# Designing a nanobody against a YafQ family toxin

Our target is a type II toxin-antitoxin system YafQ family toxin from Gammaproteobacteria.

Target sequence: MKNKLRILKPSNQFKRDLKKYLTETISSDYLVVMSCLLKDEIIPEKYRDHALTGDLKGCRDCHIKPDLVLIYRDTGERIELLRLGSHSELF

Starting nanobody, numbered sequentially along the chain: QVQLQESGGGLVQAGGSLRLSCAASGSIFRILAMGWYRQAPGKQRELVAVIIDGLAFYADSVKGRFTISRDNAKNTVYLQMDSLRPEDTAVYYCNALIVSETPGEYWGQGTQVTVSS

Predicted complex (target, then binder):
Amino acid sequence: MKNKLRILKPSNQFKRDLKKYLTETISSDYLVVMSCLLKDEIIPEKYRDHALTGDLKGCRDCHIKPDLVLIYRDTGERIELLRLGSHSELF
Amino acid sequence: QVQLQESGGGLVQAGGSLRLSCAASGSIFRILAMGWYRQAPGKQRELVAVIIDGLAFYADSVKGRFTISRDNAKNTVYLQMDSLRPEDTAVYYCNALIVSETPGEYWGQGTQVTVSS
Repeated sequence: MKNKLRILKPSNQFKRDLKKYLTETISSDYLVVMSCLLKDEIIPEKYRDHALTGDLKGCRDCHIKPDLVLIYRDTGERIELLRLGSHSELF
Repeated sequence: QVQLQESGGGLVQAGGSLRLSCAASGSIFRILAMGWYRQAPGKQRELVAVIIDGLAFYADSVKGRFTISRDNAKNTVYLQMDSLRPEDTAVYYCNALIVSETPGEYWGQGTQVTVSS
């Protein structure tokens, strides 16, 4: 059975964030995190993937780099890419 | 495994056009990012254009003159280079972030673009 990848759906804000952080994002760390999300595999512990609470309940935080945070929502077959940036910028 | 093959470089007069191609072959589940860097003699390698997560981005120095596009059926990215200037002279390298059984970053061997005045 061939692997079936989930769908990535960038938000408009994620697209703007990606432009701002483009060169930092083009990296093996981004590839590893995104590969895990696409394949529905566990993200390695070094990236500190975890659920968010409060106003961001239902979203997840993943540290692609120590200060490059991906905020996303996992709806099952779809990964909604919401935000990308430094911790202080996003929180 | 996965290989990137560039083509389309060469010598062109200023104001002219070239089209680069980069084809990825091998066992590929998805190309997460694919694009072009360039390196002129004595300079650092710099990003020219990239398609990442389905979105196209350009270096300021080429915006409006270069267009990146992708043929997903062929796992190929194209760089249309119009209004070429002598400052665009460089070796152009294809780069890709590829999702496969073992995700990897790949580089082409480079193709020379020379723009004469």

Every structure and binding effect we discuss is computed, with nothing measured.

## 1. Phe29 to Leu and Asp53 to Leu

We begin with the binder's Phe29, in CDR1, which rests against target Lys39, and its Asp53, in CDR2, which touches and hydrogen-bonds to target Tyr30. Both become leucine.

Predicted affinity improves over the starting design, so we carry both swaps forward. Leu29 only grazes target Leu5 and Lys39, while Leu53 trades the hydrogen bond for contact with target Leu8 and Phe14. Removing a charge from these oily surroundings may help, though we cannot separate the two swaps.

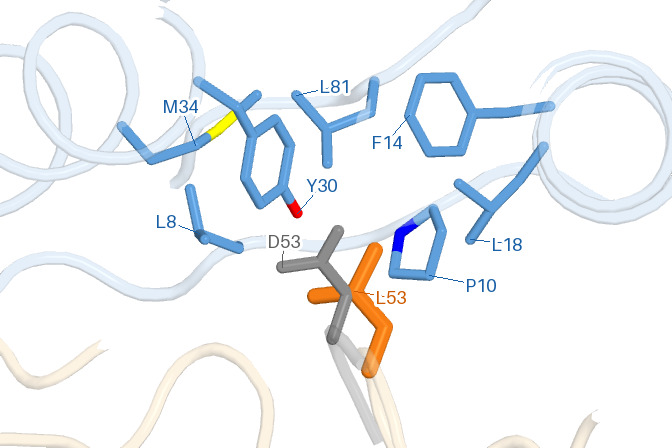
Asp53 to Leu, with the old side chain in gray, the new one in orange and target residues, including Leu8, Phe14 and Tyr30, in blue. Dashes in these pictures mark polar contacts in a single prediction; the text goes by what most predictions agree on, which may be fewer bonds.

## 2. Arg30 to Tyr and Leu32 to Phe

Now we put two aromatics into CDR1. Arg30 brushes target Leu5, Arg6 and Leu38, and Leu32 sits against Leu31 and Met34 on a target helix.

We drop this variant, as it is predicted to bind worse. Yet the binder's new Tyr30 meets target Leu38, and Phe32 spreads across target Leu8, Leu31, Met34, Ser35 and Leu38. Touching more need not mean fitting better, and one of the rings may crowd the helix.

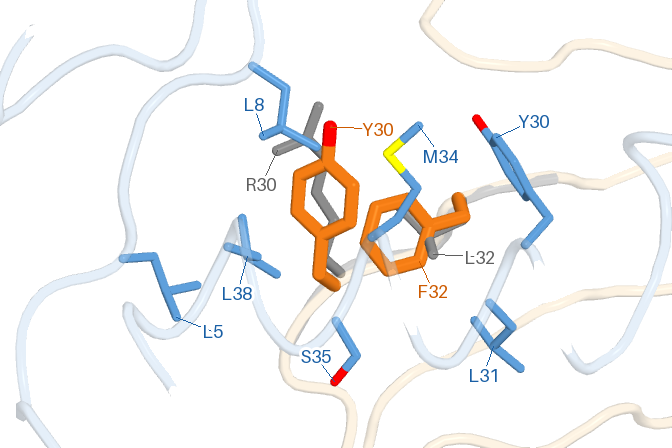
Leu32 to Phe and Arg30 to Tyr, with target Leu8, Leu31, Met34 and Leu38.

## 3. Leu29 to Asp and Leu97 to His

Here two leucines turn polar. The binder's Leu29 is barely in reach of target Leu5 and Lys39, and its Leu97, in CDR3, leans on target Ile26.

The swaps yield a binder expected to grip less firmly than the best design so far. Asp29 makes only glancing contacts, and His97 shifts to target Leu31. Perhaps histidine suits this hydrophobic patch poorly, but either swap could be responsible.

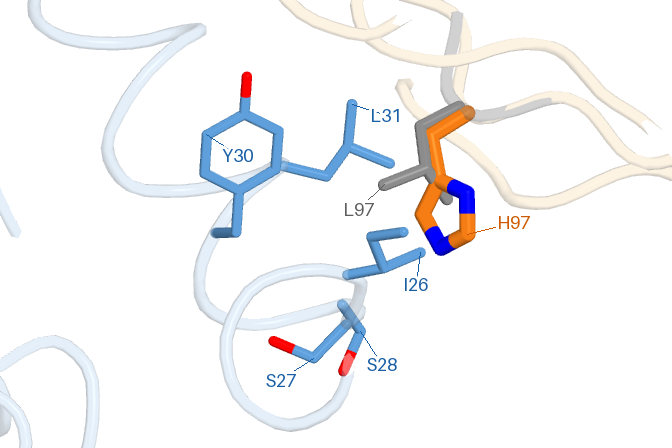
Leu97 to His, with target Ile26, Tyr30 and Leu31.

## 4. Leu32 to Ile, Leu55 to Val and Val99 to Leu

These swaps reshape hydrophobic side chains in all three CDRs. Leu32 contacts target Leu31 and Met34, Leu55 contacts target Lys15, and Val99 contacts target Ser35.

This binder is predicted to engage the target far less tightly than the best design so far. Ile32 exchanges Met34 for target Tyr30, Val55 keeps Lys15, and Leu99 extends to target Leu38 and Lys39. The backbone hydrogen bond from binder Ser100 to Lys39 disappears. Shape seems to matter, although we cannot single out one swap.

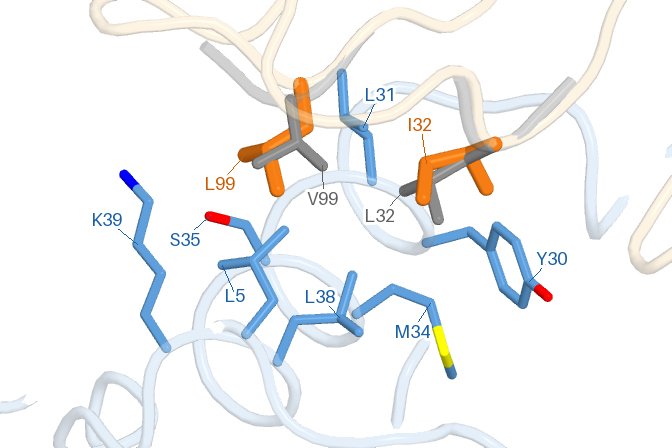
Leu32 to Ile and Val99 to Leu, with target Leu31, Met34, Ser35 and Lys39.

## 5. Leu97 to Phe

Let's return to the binder's Leu97, beside target Ile26, and give it a ring.

This variant is expected to bind about as well as the best design so far, so leucine stays. Phe97 keeps Ile26 and adds target Ser27 and Leu31, and the backbone of binder Leu32 gains a hydrogen bond to target Tyr30. There is apparently room for the ring, but no reward.

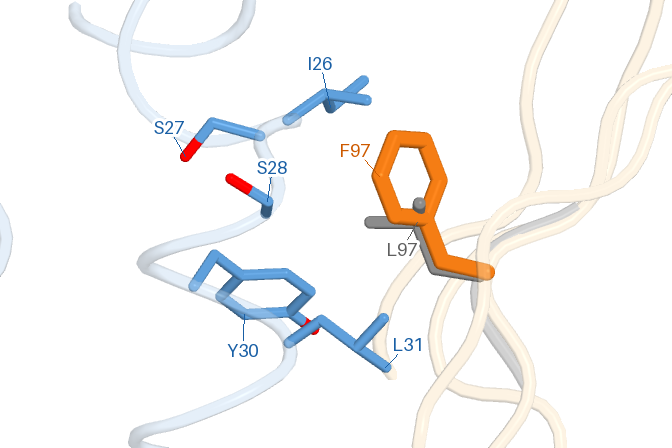
Leu97 to Phe, with target Ile26, Ser27 and Leu31.

## 6. Leu29 to Phe, Leu97 to Phe and Thr102 to Gly

We try that ring again with two companions. Leu97 touches target Ile26, Leu29 skims target Leu5 and Lys39, and CDR3's Thr102 has no lasting contact.

Predicted affinity holds level, and we keep none of the swaps. Phe29 settles against Leu5, Phe97 repeats its contacts, and Gly102 just reaches Lys39. Positions 29 and 102 look peripheral, which may explain the tolerance.

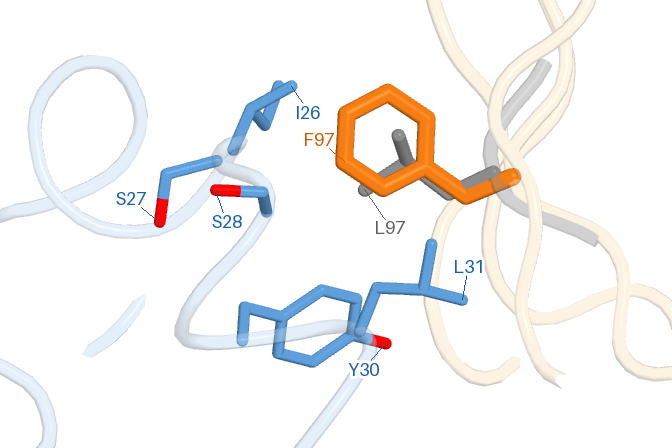
Leu97 to Phe, with target Ile26, Ser27, Tyr30 and Leu31.

## 7. Leu97 to Phe and Ser100 to Gly

This time the swap at Leu97, the neighbor of target Ile26, comes with one at binder Ser100, whose backbone hydrogen-bonds to target Lys39.

The prediction is no gain and no loss, so the best design so far stands. Phe97 sits as before, and Gly100 preserves the bond. That makes sense, since a backbone bond does not need serine's hydroxyl.

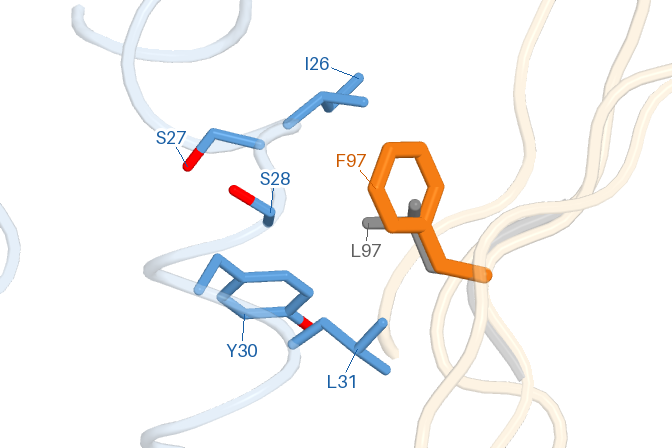
Leu97 to Phe, with the target stretch from Ile26 to Leu31.

## 8. Val50 to Ile, Leu53 to Asn and Gly104 to Ala

In CDR2, Val50 lies against target Leu22 and Ile26, and Leu53 against target Leu8 and Phe14. In CDR3, Gly104 grazes target Leu31.

Together, the swaps yield a binder predicted to grip more firmly, and all three go forward. Ile50 and Ala104 keep their predecessors' partners, while Asn53 turns to target Tyr30 and hydrogen-bonds to it. Asparagine offers the bond we saw with aspartate, without the charge. That is a plausible reason, but the added bulk at 50 or 104 could also contribute.

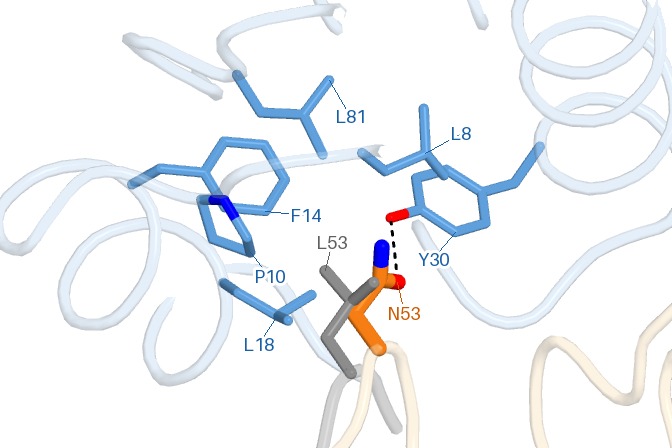
Leu53 to Asn, with target Leu8, Phe14 and Tyr30.

## 9. Val99 to Asn

The binder's Val99 rests on target Ser35. What happens with a polar side chain there?

The binder bearing Asn99 is modelled as engaging the target much less tightly than the best design so far. It hydrogen-bonds to target Ser35 and Lys39, but binder Ser100 loses its backbone bond to Lys39, and binder Leu32 loses touch with target Tyr30. That backbone bond also vanished with Leu99 present, so valine may hold the loop in place.

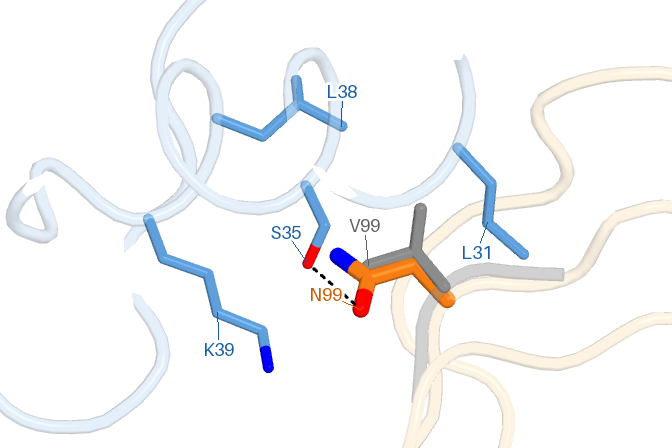
Val99 to Asn, with target Ser35, Leu38 and Lys39.

## 10. Asn95 to Gly

At the base of CDR3, the binder's Asn95 makes only faint contact with target Ile26.

The glycine variant is predicted to bind less avidly than the best design so far, so asparagine stays. Gly95 has no persistent target contact, while binder Ile52 picks up target Leu18. The contacts explain little here; glycine may simply loosen the loop.

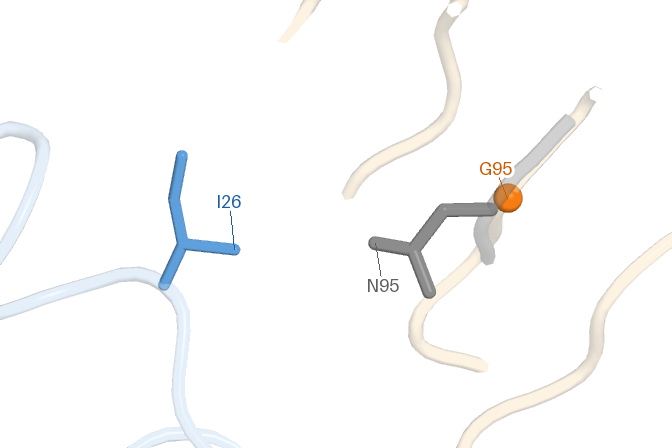
Asn95 to Gly, with target Ile26.

## 11. Leu32 to Tyr

Back in CDR1, Leu32 now nestles among target Tyr30, Leu31 and Met34.

With tyrosine, predicted affinity falls sharply, and we keep leucine. The model cannot place this binder with confidence, so we have no new contacts to read. A large ring with a hydroxyl probably fits poorly in this snug, oily spot.

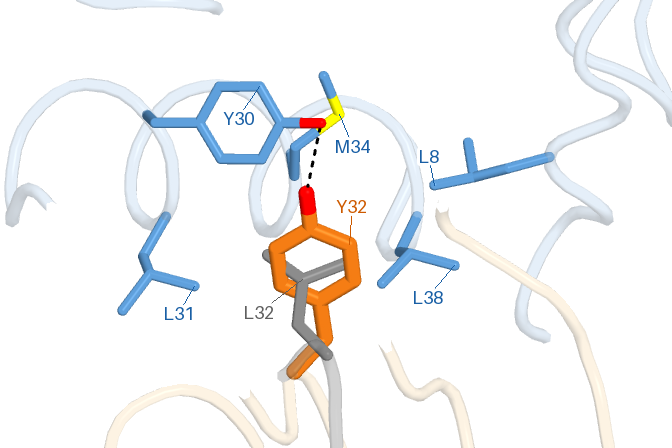
Leu32 to Tyr, with target Tyr30, Leu31 and Met34.

## 12. Arg30 to Phe

Nearby, the binder's Arg30 lies along Leu5, in a target loop.

The phenylalanine variant is a keeper, predicted to bind better. Phe30 moves over to Leu38 on the target helix, where a neutral ring plausibly covers hydrophobic surface better than arginine does. Tyrosine reached the same residue in variant 2, but it came with Phe32, so we cannot judge it alone.

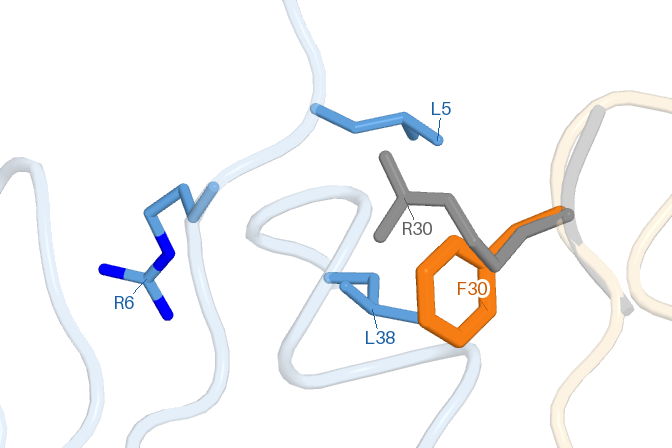
Arg30 to Phe, with target Leu5, Arg6 and Leu38.

## 13. Ser100 to Trp

The binder's Ser100 holds target Lys39 through its backbone, and now we give it the largest side chain.

The swap yields a binder expected to grip less firmly than the best design so far, so serine stays. The backbone bond survives, leaving the contacts with no explanation to offer. Tryptophan may be adding bulk with nowhere useful to go.

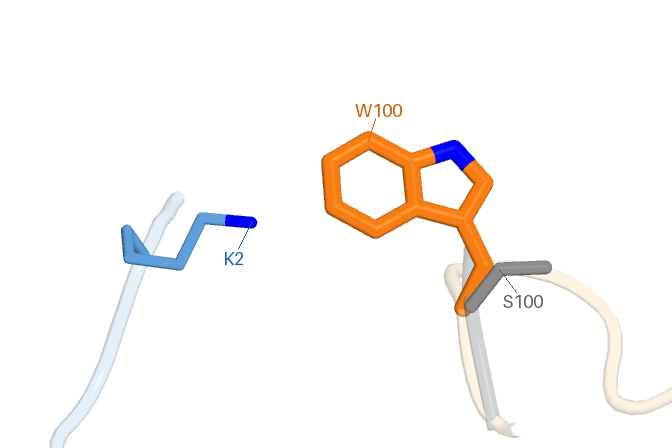
Ser100 to Trp, with target Lys2.

## 14. Ala104 to Leu

The binder's Ala104 only skims target Leu31.

With leucine, the binder is predicted to engage the target about as tightly as the best design so far, and we retain alanine. Leu104 makes the same faint contact, suggesting that its extra carbons find little to cover.

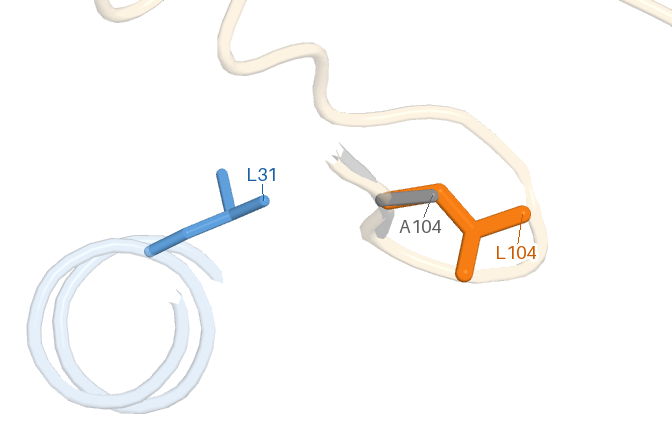
Ala104 to Leu, with target Leu31.

## 15. Asn53 to Ile, Ile98 to Leu and Glu105 to Tyr

The binder's Asn53 touches and hydrogen-bonds to target Tyr30, while Ile98 and Glu105, in CDR3, brush target Leu31.

This variant is expected to bind far less avidly than the best design so far, and we set it aside. Ile53 abandons Tyr30 for target Pro10 and Phe14, Leu98 stays marginal, and Tyr105 meets target Ser27. The lost bond may contribute, but Leu53 did without it in variant 1, and the other swaps could matter too.

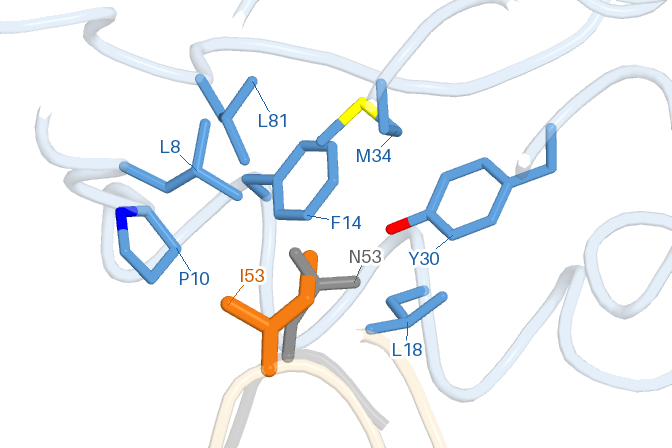
Asn53 to Ile, with target Pro10, Phe14 and Tyr30.

## 16. Leu32 to Pro and Ala104 to Val

The binder's Leu32 fits against target Tyr30, Leu31 and Met34, and its Ala104 sits at the edge of Leu31.

Predicted affinity drops steeply from the best design so far, and no reliable bound arrangement emerges. Since position 104 tolerated leucine, proline is the likelier cause: it shortens the side chain and constrains the backbone. Still, the pair is not tested separately.

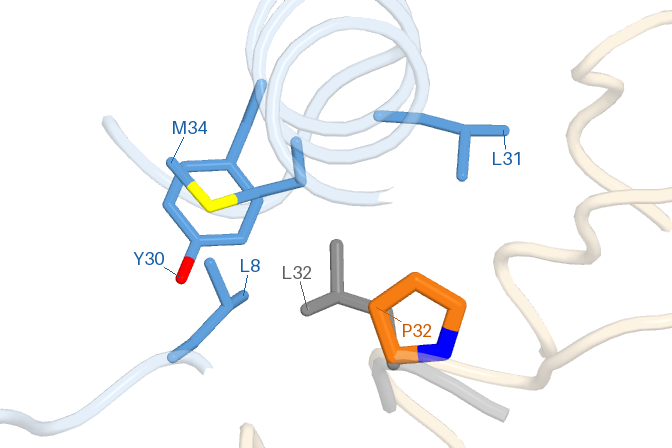
Leu32 to Pro, with target Tyr30, Leu31 and Met34.

## What this target wants from a binder

Our best design overall is variant 12, which differs from the start at Leu29, Phe30, Ile50, Asn53 and Ala104. It is predicted to bind far better than the starting nanobody, with a confidently modelled interface.

Final sequence: QVQLQESGGGLVQAGGSLRLSCAASGSILFILAMGWYRQAPGKQRELVAIIINGLAFYADSVKGRFTISRDNAKNTVYLQMDSLRPEDTAVYYCNALIVSETPAEYWGQGTQVTVSS

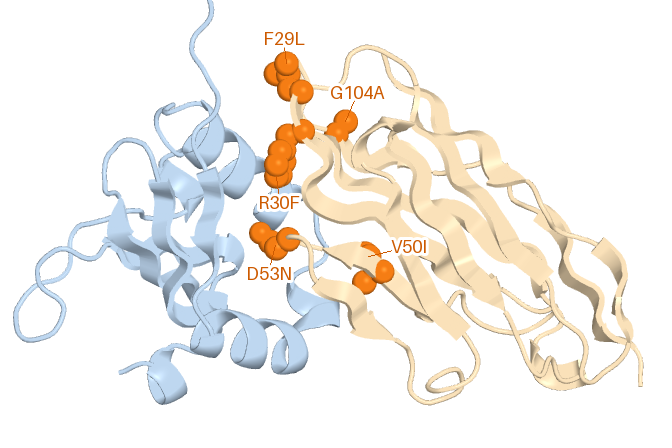
The final complex, with the target in pale blue, the binder in pale orange and the side chains that differ from the start as orange spheres.

The predictions favor well-fitted hydrophobic side chains along the target helix from Tyr30 to Lys39. On the binder, that means Leu32 against Tyr30, Leu31 and Met34, Phe30 against Leu38, and Val99 against Ser35, with Pro103 alongside and leucine or phenylalanine at 97 covering Leu31.

The binder's Leu47, Ile50, Leu55 and Phe57 cover a second target helix, from Lys15 to Leu22, though none is tested alone. The favored polar contacts are binder Asn53 to target Tyr30, and the backbone of binder residues 100 and 101 to target Lys39. Binder positions 29, 102 and 104 appear more forgiving.

Above all, the predictions argue against replacing the binder's Leu32 or Val99, since every variant that does so fares worse. They also disfavor glycine at 95 and tryptophan at 100. On this target, they favor a close fit that preserves the existing backbone bonds over simply adding contacts.